# Mutating a minibinder against a Desulfobulbaceae histidine kinase

The site on this histidine kinase from Desulfobulbaceae posed a problem of mixed chemistry. Its helices presented leucines, alanines and a phenylalanine among acidic and other polar groups, so a binder had to cover a nonpolar surface without stranding nearby charges.

Target sequence (possibly a single domain): MKDLQWNREFALEQAGEDEELLAELLELLISASGADLARIKQGYQEQDAGKMADAAHSIKGAAASLGIEEFRQTASALEQAGRSGDLAGAFALLPALEDIISQLADLK

Starting design, an 83-residue minibinder: SKAAEVAVEQAKQQQKPYKELKEIGADPGKFFEIIISMVVKRIFIKIGGVSEEKAEKAAEIIIKNVKEGDPEKAIEEVKKELN

In silico complex, binder last:
């Protein structure tokens, strides 16, 4: 399993060079991403590809905001599959997205 | 005030990466807005010595006016609000 690449310098700049605030923002990312992941799973259960895409879009924006490129790219791929109505393709990306979210705590 | 000047500069510095992320399709969205709000509020609390309630109002003023391209107006409005 590869360690996540994190542009920590970019993220710290966004946090005003405040290390304590950056840690708070990472905790917020973990919580928000977990909620969005649950929405993606619910969207699949409902056969609602648009709901999957909307939740993935939120993850994409959050990942970009803190400079976690692999997280952004994986969320973007799931979003694109959902936008095209490809429920199976979007579902196939869930394990990768889940794995990345599980690794966010290690970025501390 | 010094807090207002620091807050304006921080908000201006974050506009460029926000625009660059949008251009590559990343769309930082609401999370980026949360980040800038938290940073600006912390500046007013730590440097400005104001209450959290006043810091929140000051942050709203800073962010709105900097997004509209008028950082001098941001400073003027914060002075009125905090006086």
């Amino acid at each position: 399993m590869k360690d996540l690449q994190w542009n920590r310098e970019f993220a710290l700049e966004q946090a005003g060079e405040d290390e304590e605030l950056l840690a708070e923002l990472l905790e917020l990312l973990i919580s928000a991403s977990g909620a969005d992941l649950a929405r993606i799973k619910q969207g699949y259960q409902e056969q609602d590809a648009g709901k999957m895409a909307d939740a993935a879009h939120s993850i994409k924006g959050a990942a970009a905001s803190l400079g976690i490129e692999e997280f952004r790219q994986t969320a973007s791929a799931l979003e694109q599959a959902g936008r095209s109505g490809d429920l199976a393709g979007a579902f196939a990306l869930l394990p990768a997205l889940e794995d990345i979210i599980s690794q966010l705590a290690d970025l501390k | 005030s010094k807090a207002a000047e620091v807050a304006v500069e921080q908000a201006k510095q974050q506009q460029k990466p926000y625009k660059e992320l949008k251009e590559i399709g990343a769309d930082p969205g609401k999370f980026f807005e949360i980040i800038i709000s938290m940073v600006v509020k912390r500046i007013f609390i730590k440097i400005g010595g104001v209450s959290e309630e006043k810091a929140e109002k000051a942050a709203e003023i800073i962010i709105k006016n900097v997004k509209e391209g008028d950082p001098e107006k941001a400073i003027e409005e914060v002075k009125k609000e905090l006086n």

All structures and binding outcomes here came from computation, not measurement. Each trial mutated the running best, initially the starting design, and was compared with it. Mutated positions always belong to the binder.

## 1. Leu21→Glu + Ile34→Ala + Arg42→His + Lys46→Arg

Leu21→Glu + Ile34→Ala + Arg42→His + Lys46→Arg was predicted to be strongly detrimental to binding, and gave no reliable pose. In binder helix 2, Arg42 had formed salt bridges with target Asp18 and Glu24, and Lys46 with target Asp18. Histidine, shorter and mostly neutral, would replace arginine poorly. Glutamate also brought charge to where binder Leu21 had met target Ala64, so no single cause could be assigned.

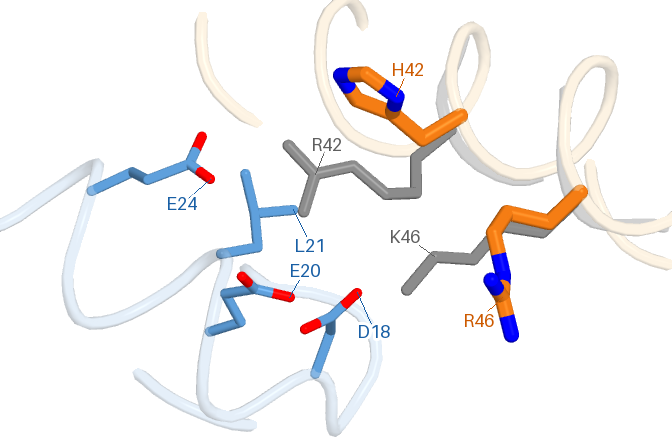
Arg42→His and Lys46→Arg, laid onto the earlier pose near target Asp18 and Glu24, with old side chains gray, new ones orange and target residues blue. These views use one predicted model apiece and draw its polar contacts as dashes; the description keeps to bonds found in a majority of the models.

## 2. Gln10→Ile

Against the target, the Gln10→Ile variant was predicted to perform worse than the running best. In binder helix 1, Gln10 had hydrogen-bonded to the backbone of target Glu13. Isoleucine has no polar group to do this and made no lasting contact. Binder Phe32 also came away from target Gln14 and Ser65.

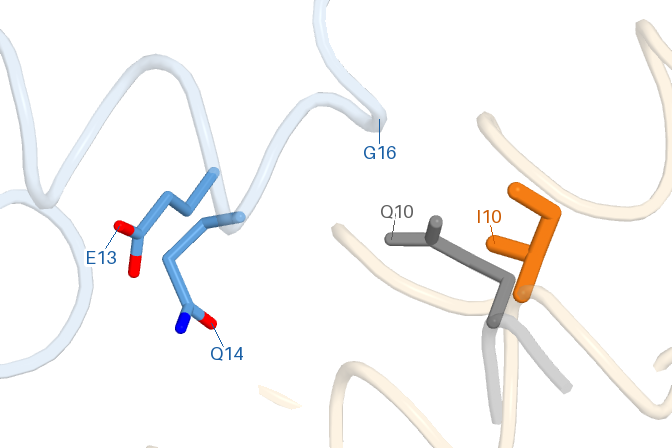
Gln10→Ile with target Glu13, Gln14 and Gly16.

## 3. Asp27→Phe + Phe31→Ala + Ile34→Val + Arg42→Thr

Asp27→Phe + Phe31→Ala + Ile34→Val + Arg42→Thr versus the running best gave the running best a large predicted advantage. The variant could not be placed with confidence. Binder Phe31 had nestled among target Leu28, Leu29, Ala62 and Leu66, a space alanine could not fill. The Arg42 salt bridges and the hydrogen bond from binder Asp27 to target His57 were also removed, and any of these losses may have contributed.

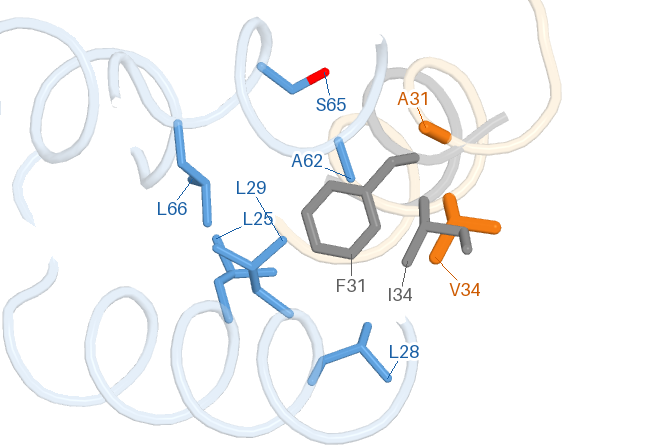
Phe31→Ala and Ile34→Val, laid onto the earlier pose near target Leu28, Leu29, Ala62 and Leu66.

## 4. Gln14→Ser + Ala26→Gln + Phe32→His + Arg42→Tyr

Here Gln14→Ser + Ala26→Gln + Phe32→His + Arg42→Tyr lowered predicted binding. Tyr42 lay against target Asp18 and Leu21 but, being uncharged, formed no salt bridges. Ser14 lost the hydrogen bonds that glutamine had made to target Gln14. A new hydrogen bond from binder His32 to target Ser65 apparently did not compensate.

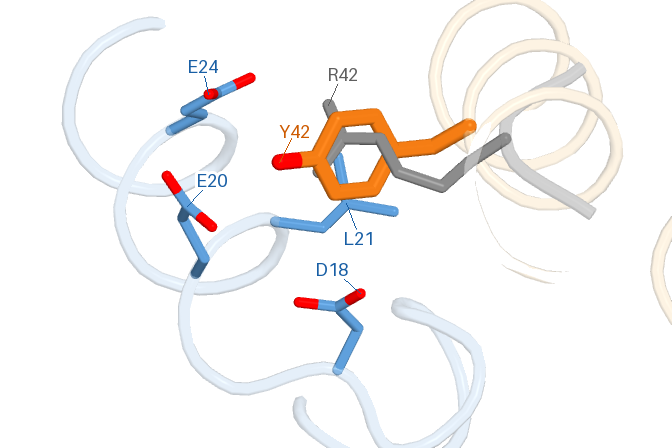
Arg42→Tyr with target Asp18, Glu20, Leu21 and Glu24.

## 5. Gln14→Met + Pro17→His + Ala26→Ile + Val39→Phe

Gln14→Met + Pro17→His + Ala26→Ile + Val39→Phe was judged likely to be highly detrimental to binding, and no dependable pose emerged. Binder Val39 had fitted against target Ala15 and Leu21, where a phenyl ring may have been too large. Methionine also removed the hydrogen-bonding amide at position 14, and the effects could not be separated.

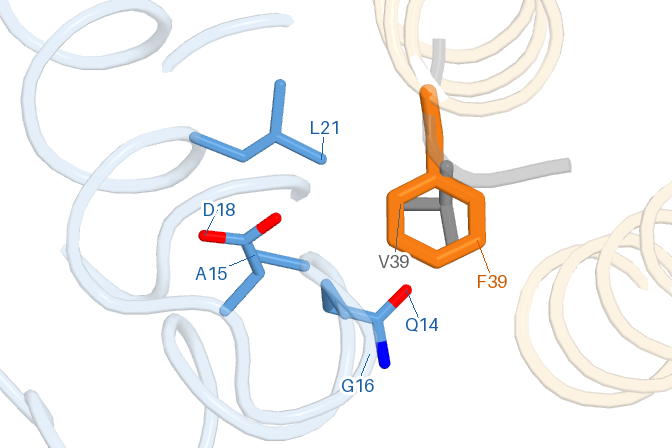
Val39→Phe with target Ala15, Asp18 and Leu21.

## 6. Pro17→Val

The Pro17→Val variant was predicted to perform far better than the running best. Proline had rested on target Phe10. Valine kept that contact and also reached target Gln14, although binder Leu21 loosened from target Ala64. A small branched hydrocarbon suits an aromatic neighbour, and restoring a backbone NH may have steadied helix 1. This variant became the running best.

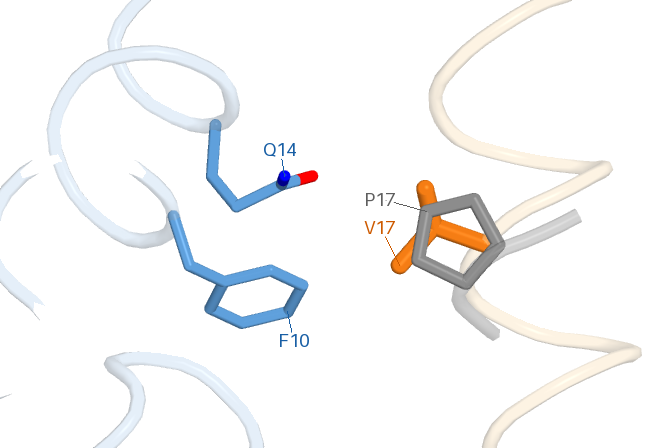
Pro17→Val with target Phe10 and Gln14.

## 7. Gln10→Leu + Pro28→Ser + Ile35→Leu + Lys46→Arg

For Gln10→Leu + Pro28→Ser + Ile35→Leu + Lys46→Arg, the predicted advantage lay heavily with the running best. Leu35 kept target Gln14 and Leu25 but lost Ser65 and Leu66, and Leu10 made no lasting contact. Binder Gln14 and Phe32 also lost interactions. Arg46 added a salt bridge to target Glu20, which did not rescue the combination.

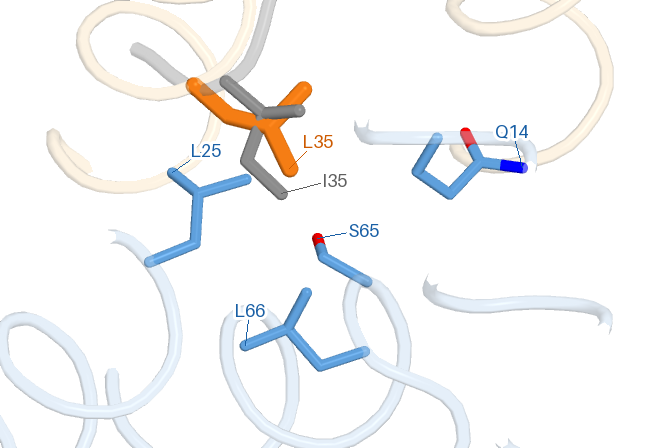
Ile35→Leu with target Gln14, Leu25, Ser65 and Leu66.

## 8. Gln13→Arg

Here Gln13→Arg kept predicted binding about steady. Glutamine had made no persistent contact, whereas the longer arginine hydrogen-bonded to the backbone of target Glu13. Binder Val17 meanwhile lost its contact with target Gln14, possibly offsetting the gain. The mutation was not retained in this trial.

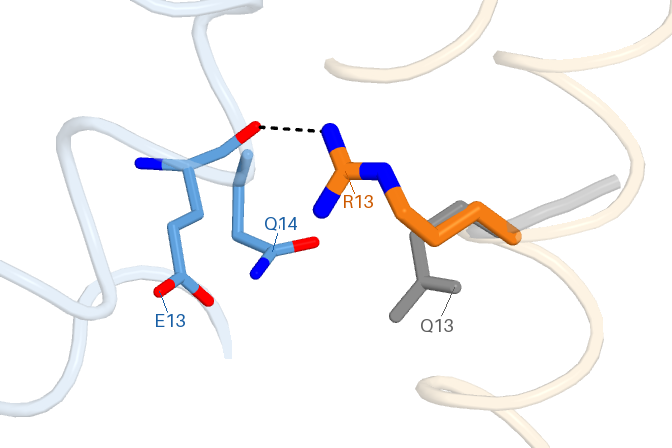
Gln13→Arg with target Glu13 and Gln14.

## 9. Val17→Ala + Phe31→Tyr + Phe32→Tyr + Ile34→Val

Relative to the running best, Val17→Ala + Phe31→Tyr + Phe32→Tyr + Ile34→Val was expected to harm binding. Tyr31 hydrogen-bonded to the backbone of target Leu25 and Leu29 but no longer pressed against target Leu28. Tyr32 disengaged, Ala17 retained only target Phe10, and binder Asp27 lost target His57. The new hydrogen bonding seemingly failed to repay the lost contacts.

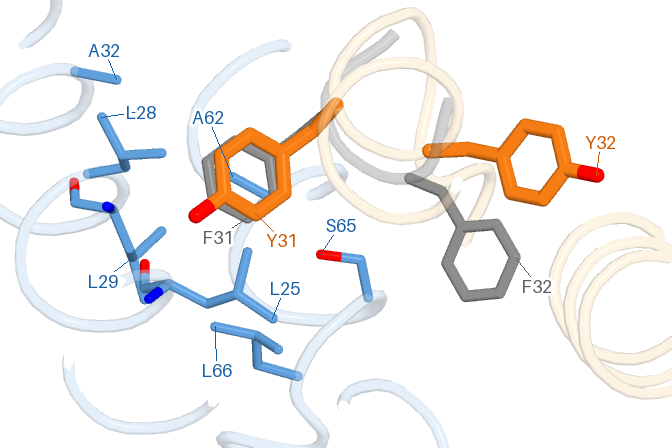
Phe31→Tyr and Phe32→Tyr with target Leu25, Leu28, Leu29, Ser65 and Leu66.

## 10. Gln10→Ile

With Val17 now present, the Gln10→Ile variant was predicted to perform worse than the running best. In this background glutamine only grazed target Glu13, Gln14 and Gly16, so a lost hydrogen bond could not be the whole explanation. Isoleucine again stayed off the target, while binder Leu21 gained contact with target Phe10. A β-branched hydrocarbon may simply suit this polar edge poorly.

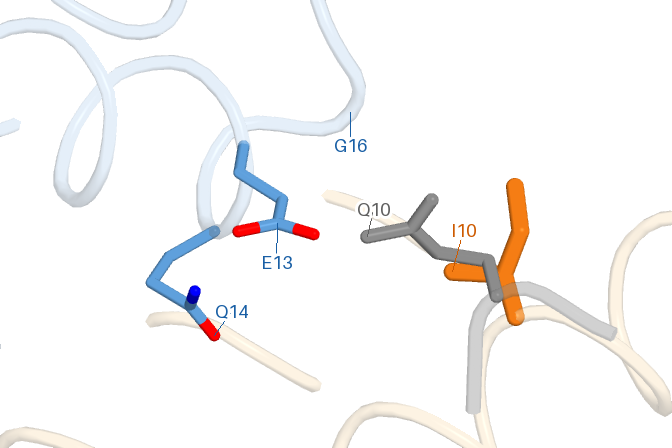
Gln10→Ile with target Glu13, Gln14 and Gly16.

## 11. Gln10→Arg + Gln14→His + Val17→Arg + Phe32→Pro

Gln10→Arg + Gln14→His + Val17→Arg + Phe32→Pro versus the running best strongly favored the running best in the prediction. His14 lost the hydrogen bond to the backbone of target Gln14, and Arg17 touched only target Phe10. Pro32 gave up most of phenylalanine's contact and may have distorted helix 2. The damage could not be apportioned.

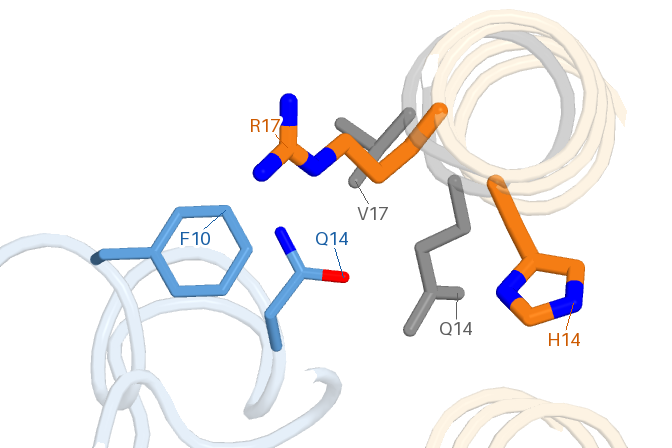
Val17→Arg and Gln14→His with target Phe10 and Gln14.

## 12. Ile35→Leu

Here Ile35→Leu left predicted binding essentially unchanged, and it was not kept. Leucine held target Gln14 and Leu25 while releasing Ser65 and Leu66. The position thus appeared to accept either aliphatic isomer, suggesting that the loss in trial 7 involved the accompanying mutations.

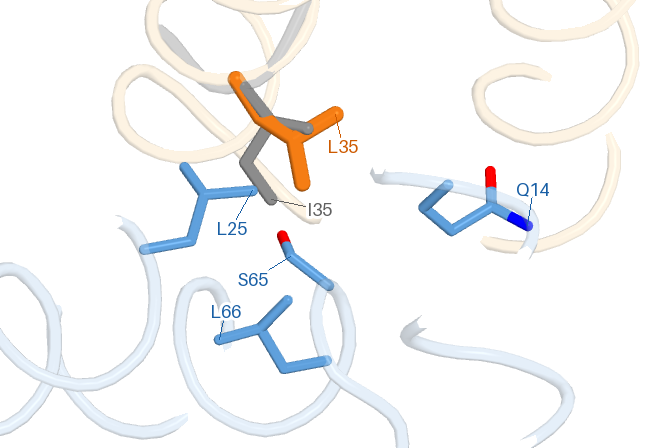
Ile35→Leu with target Gln14, Leu25, Ser65 and Leu66.

## 13. Leu21→Val

Leu21→Val was predicted to be detrimental to binding. Both side chains merely brushed target Phe10 and Ala64, so the local contacts did not explain the result. Elsewhere, binder Asp27 lost target His57 and binder Phe32 lost target Gln14, while binder Met38 gained target Leu28. The shorter side chain may have shifted how the binder sat.

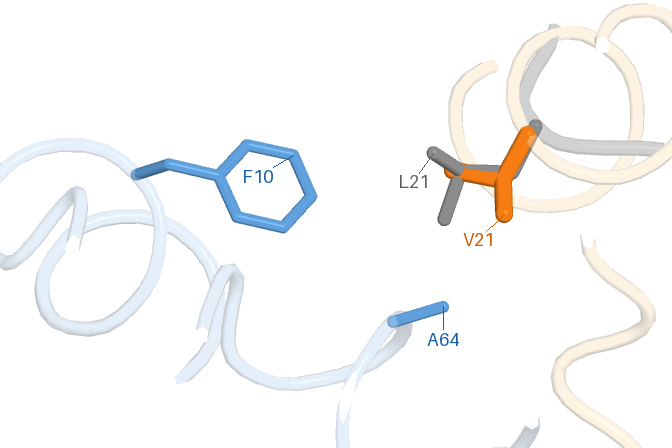
Leu21→Val with target Phe10 and Ala64.

## 14. Ser37→Lys

The Ser37→Lys variant was predicted to perform on par with the running best. Neither residue at this helix 2 position engaged the target, so the added charge presumably found no partner there. Serine was retained.

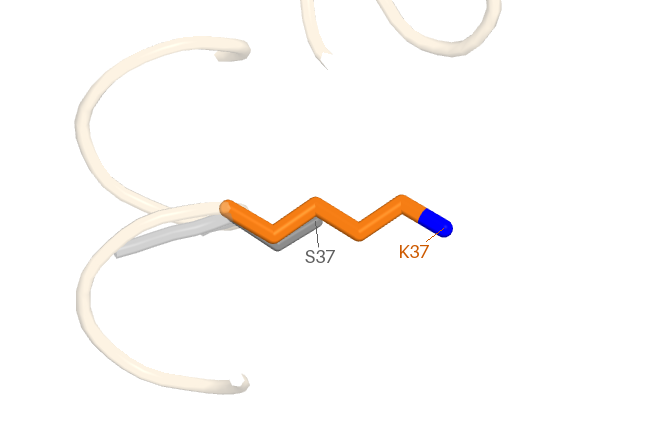
Ser37→Lys, with no target residue near enough to be drawn.

## 15. Pro28→Ile + Phe32→Leu + Ile35→Asp + Arg42→Ile

Pro28→Ile + Phe32→Leu + Ile35→Asp + Arg42→Ile left the running best with a wide predicted advantage and yielded no trustworthy pose. Aspartate placed a charge where binder Ile35 had covered target Leu25 and Leu66, and Ile42 could not pair with target Asp18 or Glu24. Both were plausible causes, but neither was tested alone.

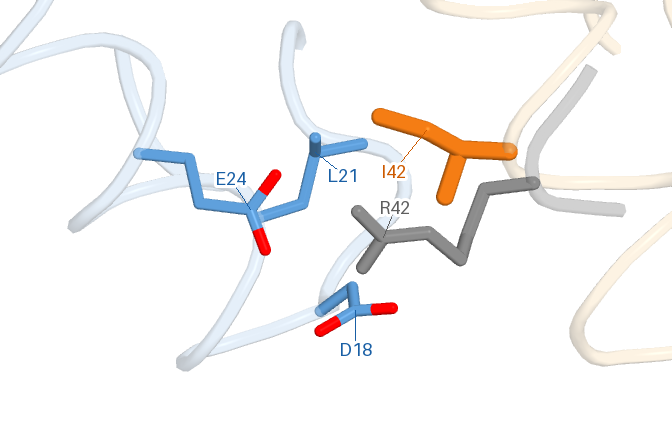
Arg42→Ile, laid onto the earlier pose near target Asp18, Leu21 and Glu24.

## 16. Gln13→Arg + Gln15→Tyr + Tyr18→Glu + Phe32→Met

Here Gln13→Arg + Gln15→Tyr + Tyr18→Glu + Phe32→Met raised predicted binding. Arg13 again bonded to the backbone of target Glu13, positions 15 and 18 stayed off the target, and Met32 only skimmed target Gln14 and Ser65. Binder Leu21 settled against target Ala64 and Ser65, and the backbone of binder Gly25 hydrogen-bonded to target Lys60. Binder Asp27 lost its hold on target His57, as did binder Val17 on target Gln14.

Since Gln13→Arg alone had been neutral, the gain probably needed at least one other mutation, perhaps through a small repositioning. All four were carried into the new running best.

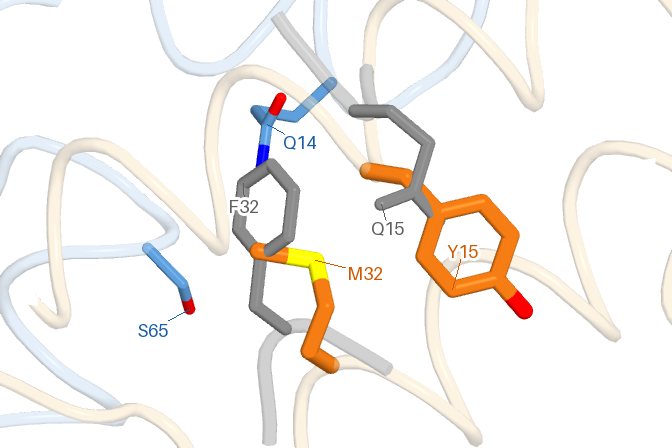
Phe32→Met and Gln15→Tyr with target Gln14 and Ser65.

## 17. Gln10→His + Gln14→Leu + Asp27→Ala + Val39→Glu

Gln10→His + Gln14→Leu + Asp27→Ala + Val39→Glu was judged likely to impair binding severely. His10 and Leu14 lost the hydrogen bonds to the backbone of target Glu13 and Gln14, respectively. Glu39 kept target Leu21 but lost Ala15, and brought a negative charge near target Asp18. Either kind of change could have contributed.

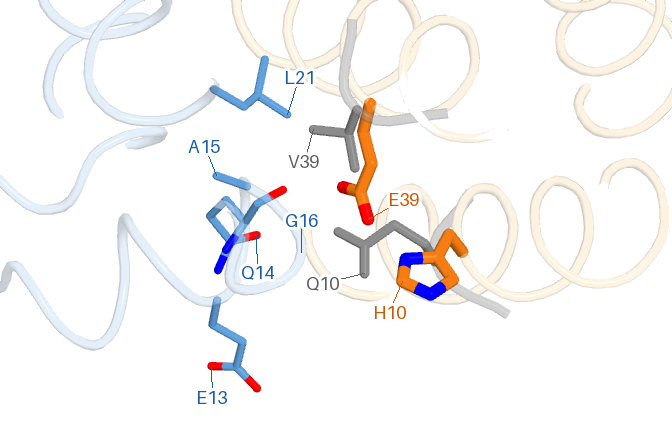
Val39→Glu and Gln10→His with target Glu13, Ala15, Gly16 and Leu21.

## 18. Val17→Arg

Against the target, the Val17→Arg variant was predicted to perform far worse than the running best. Arginine kept contact with target Phe10 and added a salt bridge to target Glu13, but binder Gln10 lost its hydrogen bond to that residue's backbone. An exposed ion pair often contributes little, and the long side chain probably fitted less well than compact valine.

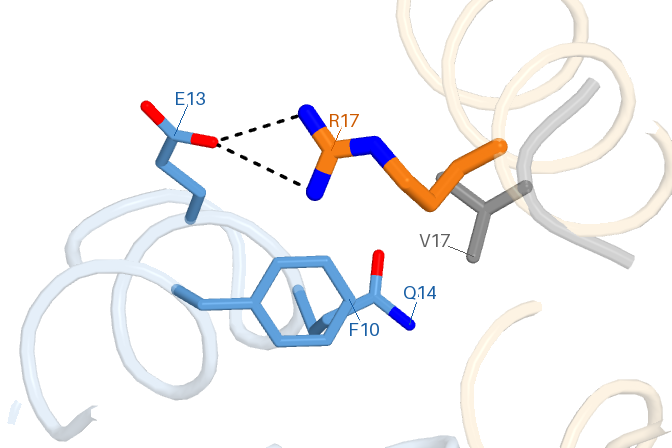
Val17→Arg with target Phe10, Glu13 and Gln14.

## 19. Ala26→Pro

Ala26→Pro versus the running best gave a large predicted advantage to the running best. In the binder's loop, alanine had lightly touched target Lys60, Gly61 and Ala64. Proline pressed against target Lys60 and Arg72, and binder Met32 and Ile35 gained contacts. However, binder Gly25 lost its backbone hydrogen bond to target Lys60, and binder Leu21 left target Ser65. The rigid ring may have forced an unfavorable loop conformation.

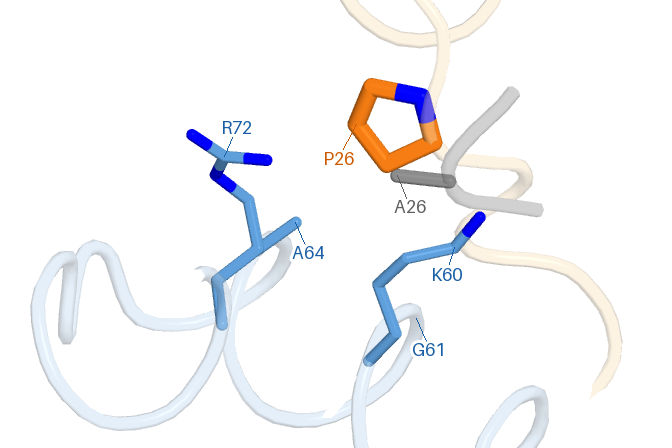
Ala26→Pro with target Lys60, Gly61, Ala64 and Arg72.

## The final design and what the target favors

The best design overall came from trial 16 and carried Gln13→Arg + Gln15→Tyr + Pro17→Val + Tyr18→Glu + Phe32→Met. It was predicted to bind far better than the starting design, with a confidently modelled interface.

Final sequence: SKAAEVAVEQAKRQYKVEKELKEIGADPGKFMEIIISMVVKRIFIKIGGVSEEKAEKAAEIIIKNVKEGDPEKAIEEVKKELN

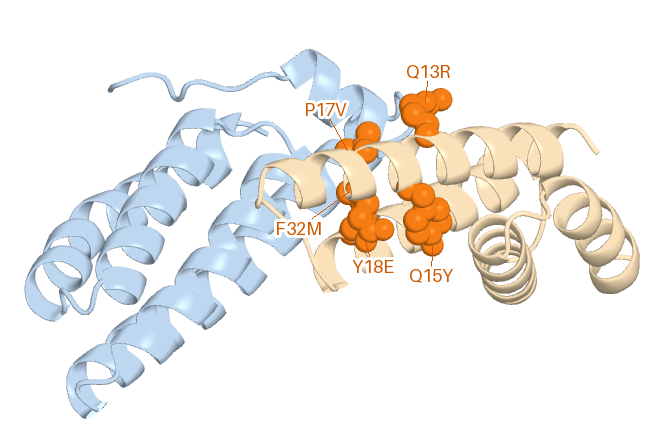
The final complex, with the target pale blue, the binder pale orange and side chains that differ from the start as orange spheres.

The predictions favored a nonpolar core on binder helix 2. Phe31 met target Leu28, Leu29, Ala62 and Leu66, while Ile35, Met38 and Val39 together covered target Ala15, Leu21, Leu25, Leu28 and Leu66. Leucine was tolerated at position 35. Beside this core, binder Arg42 paired with target Asp18 and Glu24, and binder Lys46 with Asp18. Every variant that replaced Phe31, Val39 or Arg42 fared worse, although always with other mutations present.

On binder helix 1, single mutations favored compact, nonpolar valine at position 17 against target Phe10, leucine over valine at 21, and glutamine over isoleucine at 10. Binder Gln10, Arg13 and Gln14 supplied hydrogen bonds to the backbone of target Glu13 and Gln14. In the loop, alanine was preferred to proline at 26, next to the bond from binder Gly25 to target Lys60.

The predictions argued against arginine at 17 and proline at 26 and, less directly, against acidic residues in the core or loss of the positive charge at 42. An added contact or salt bridge did not by itself signal better predicted binding.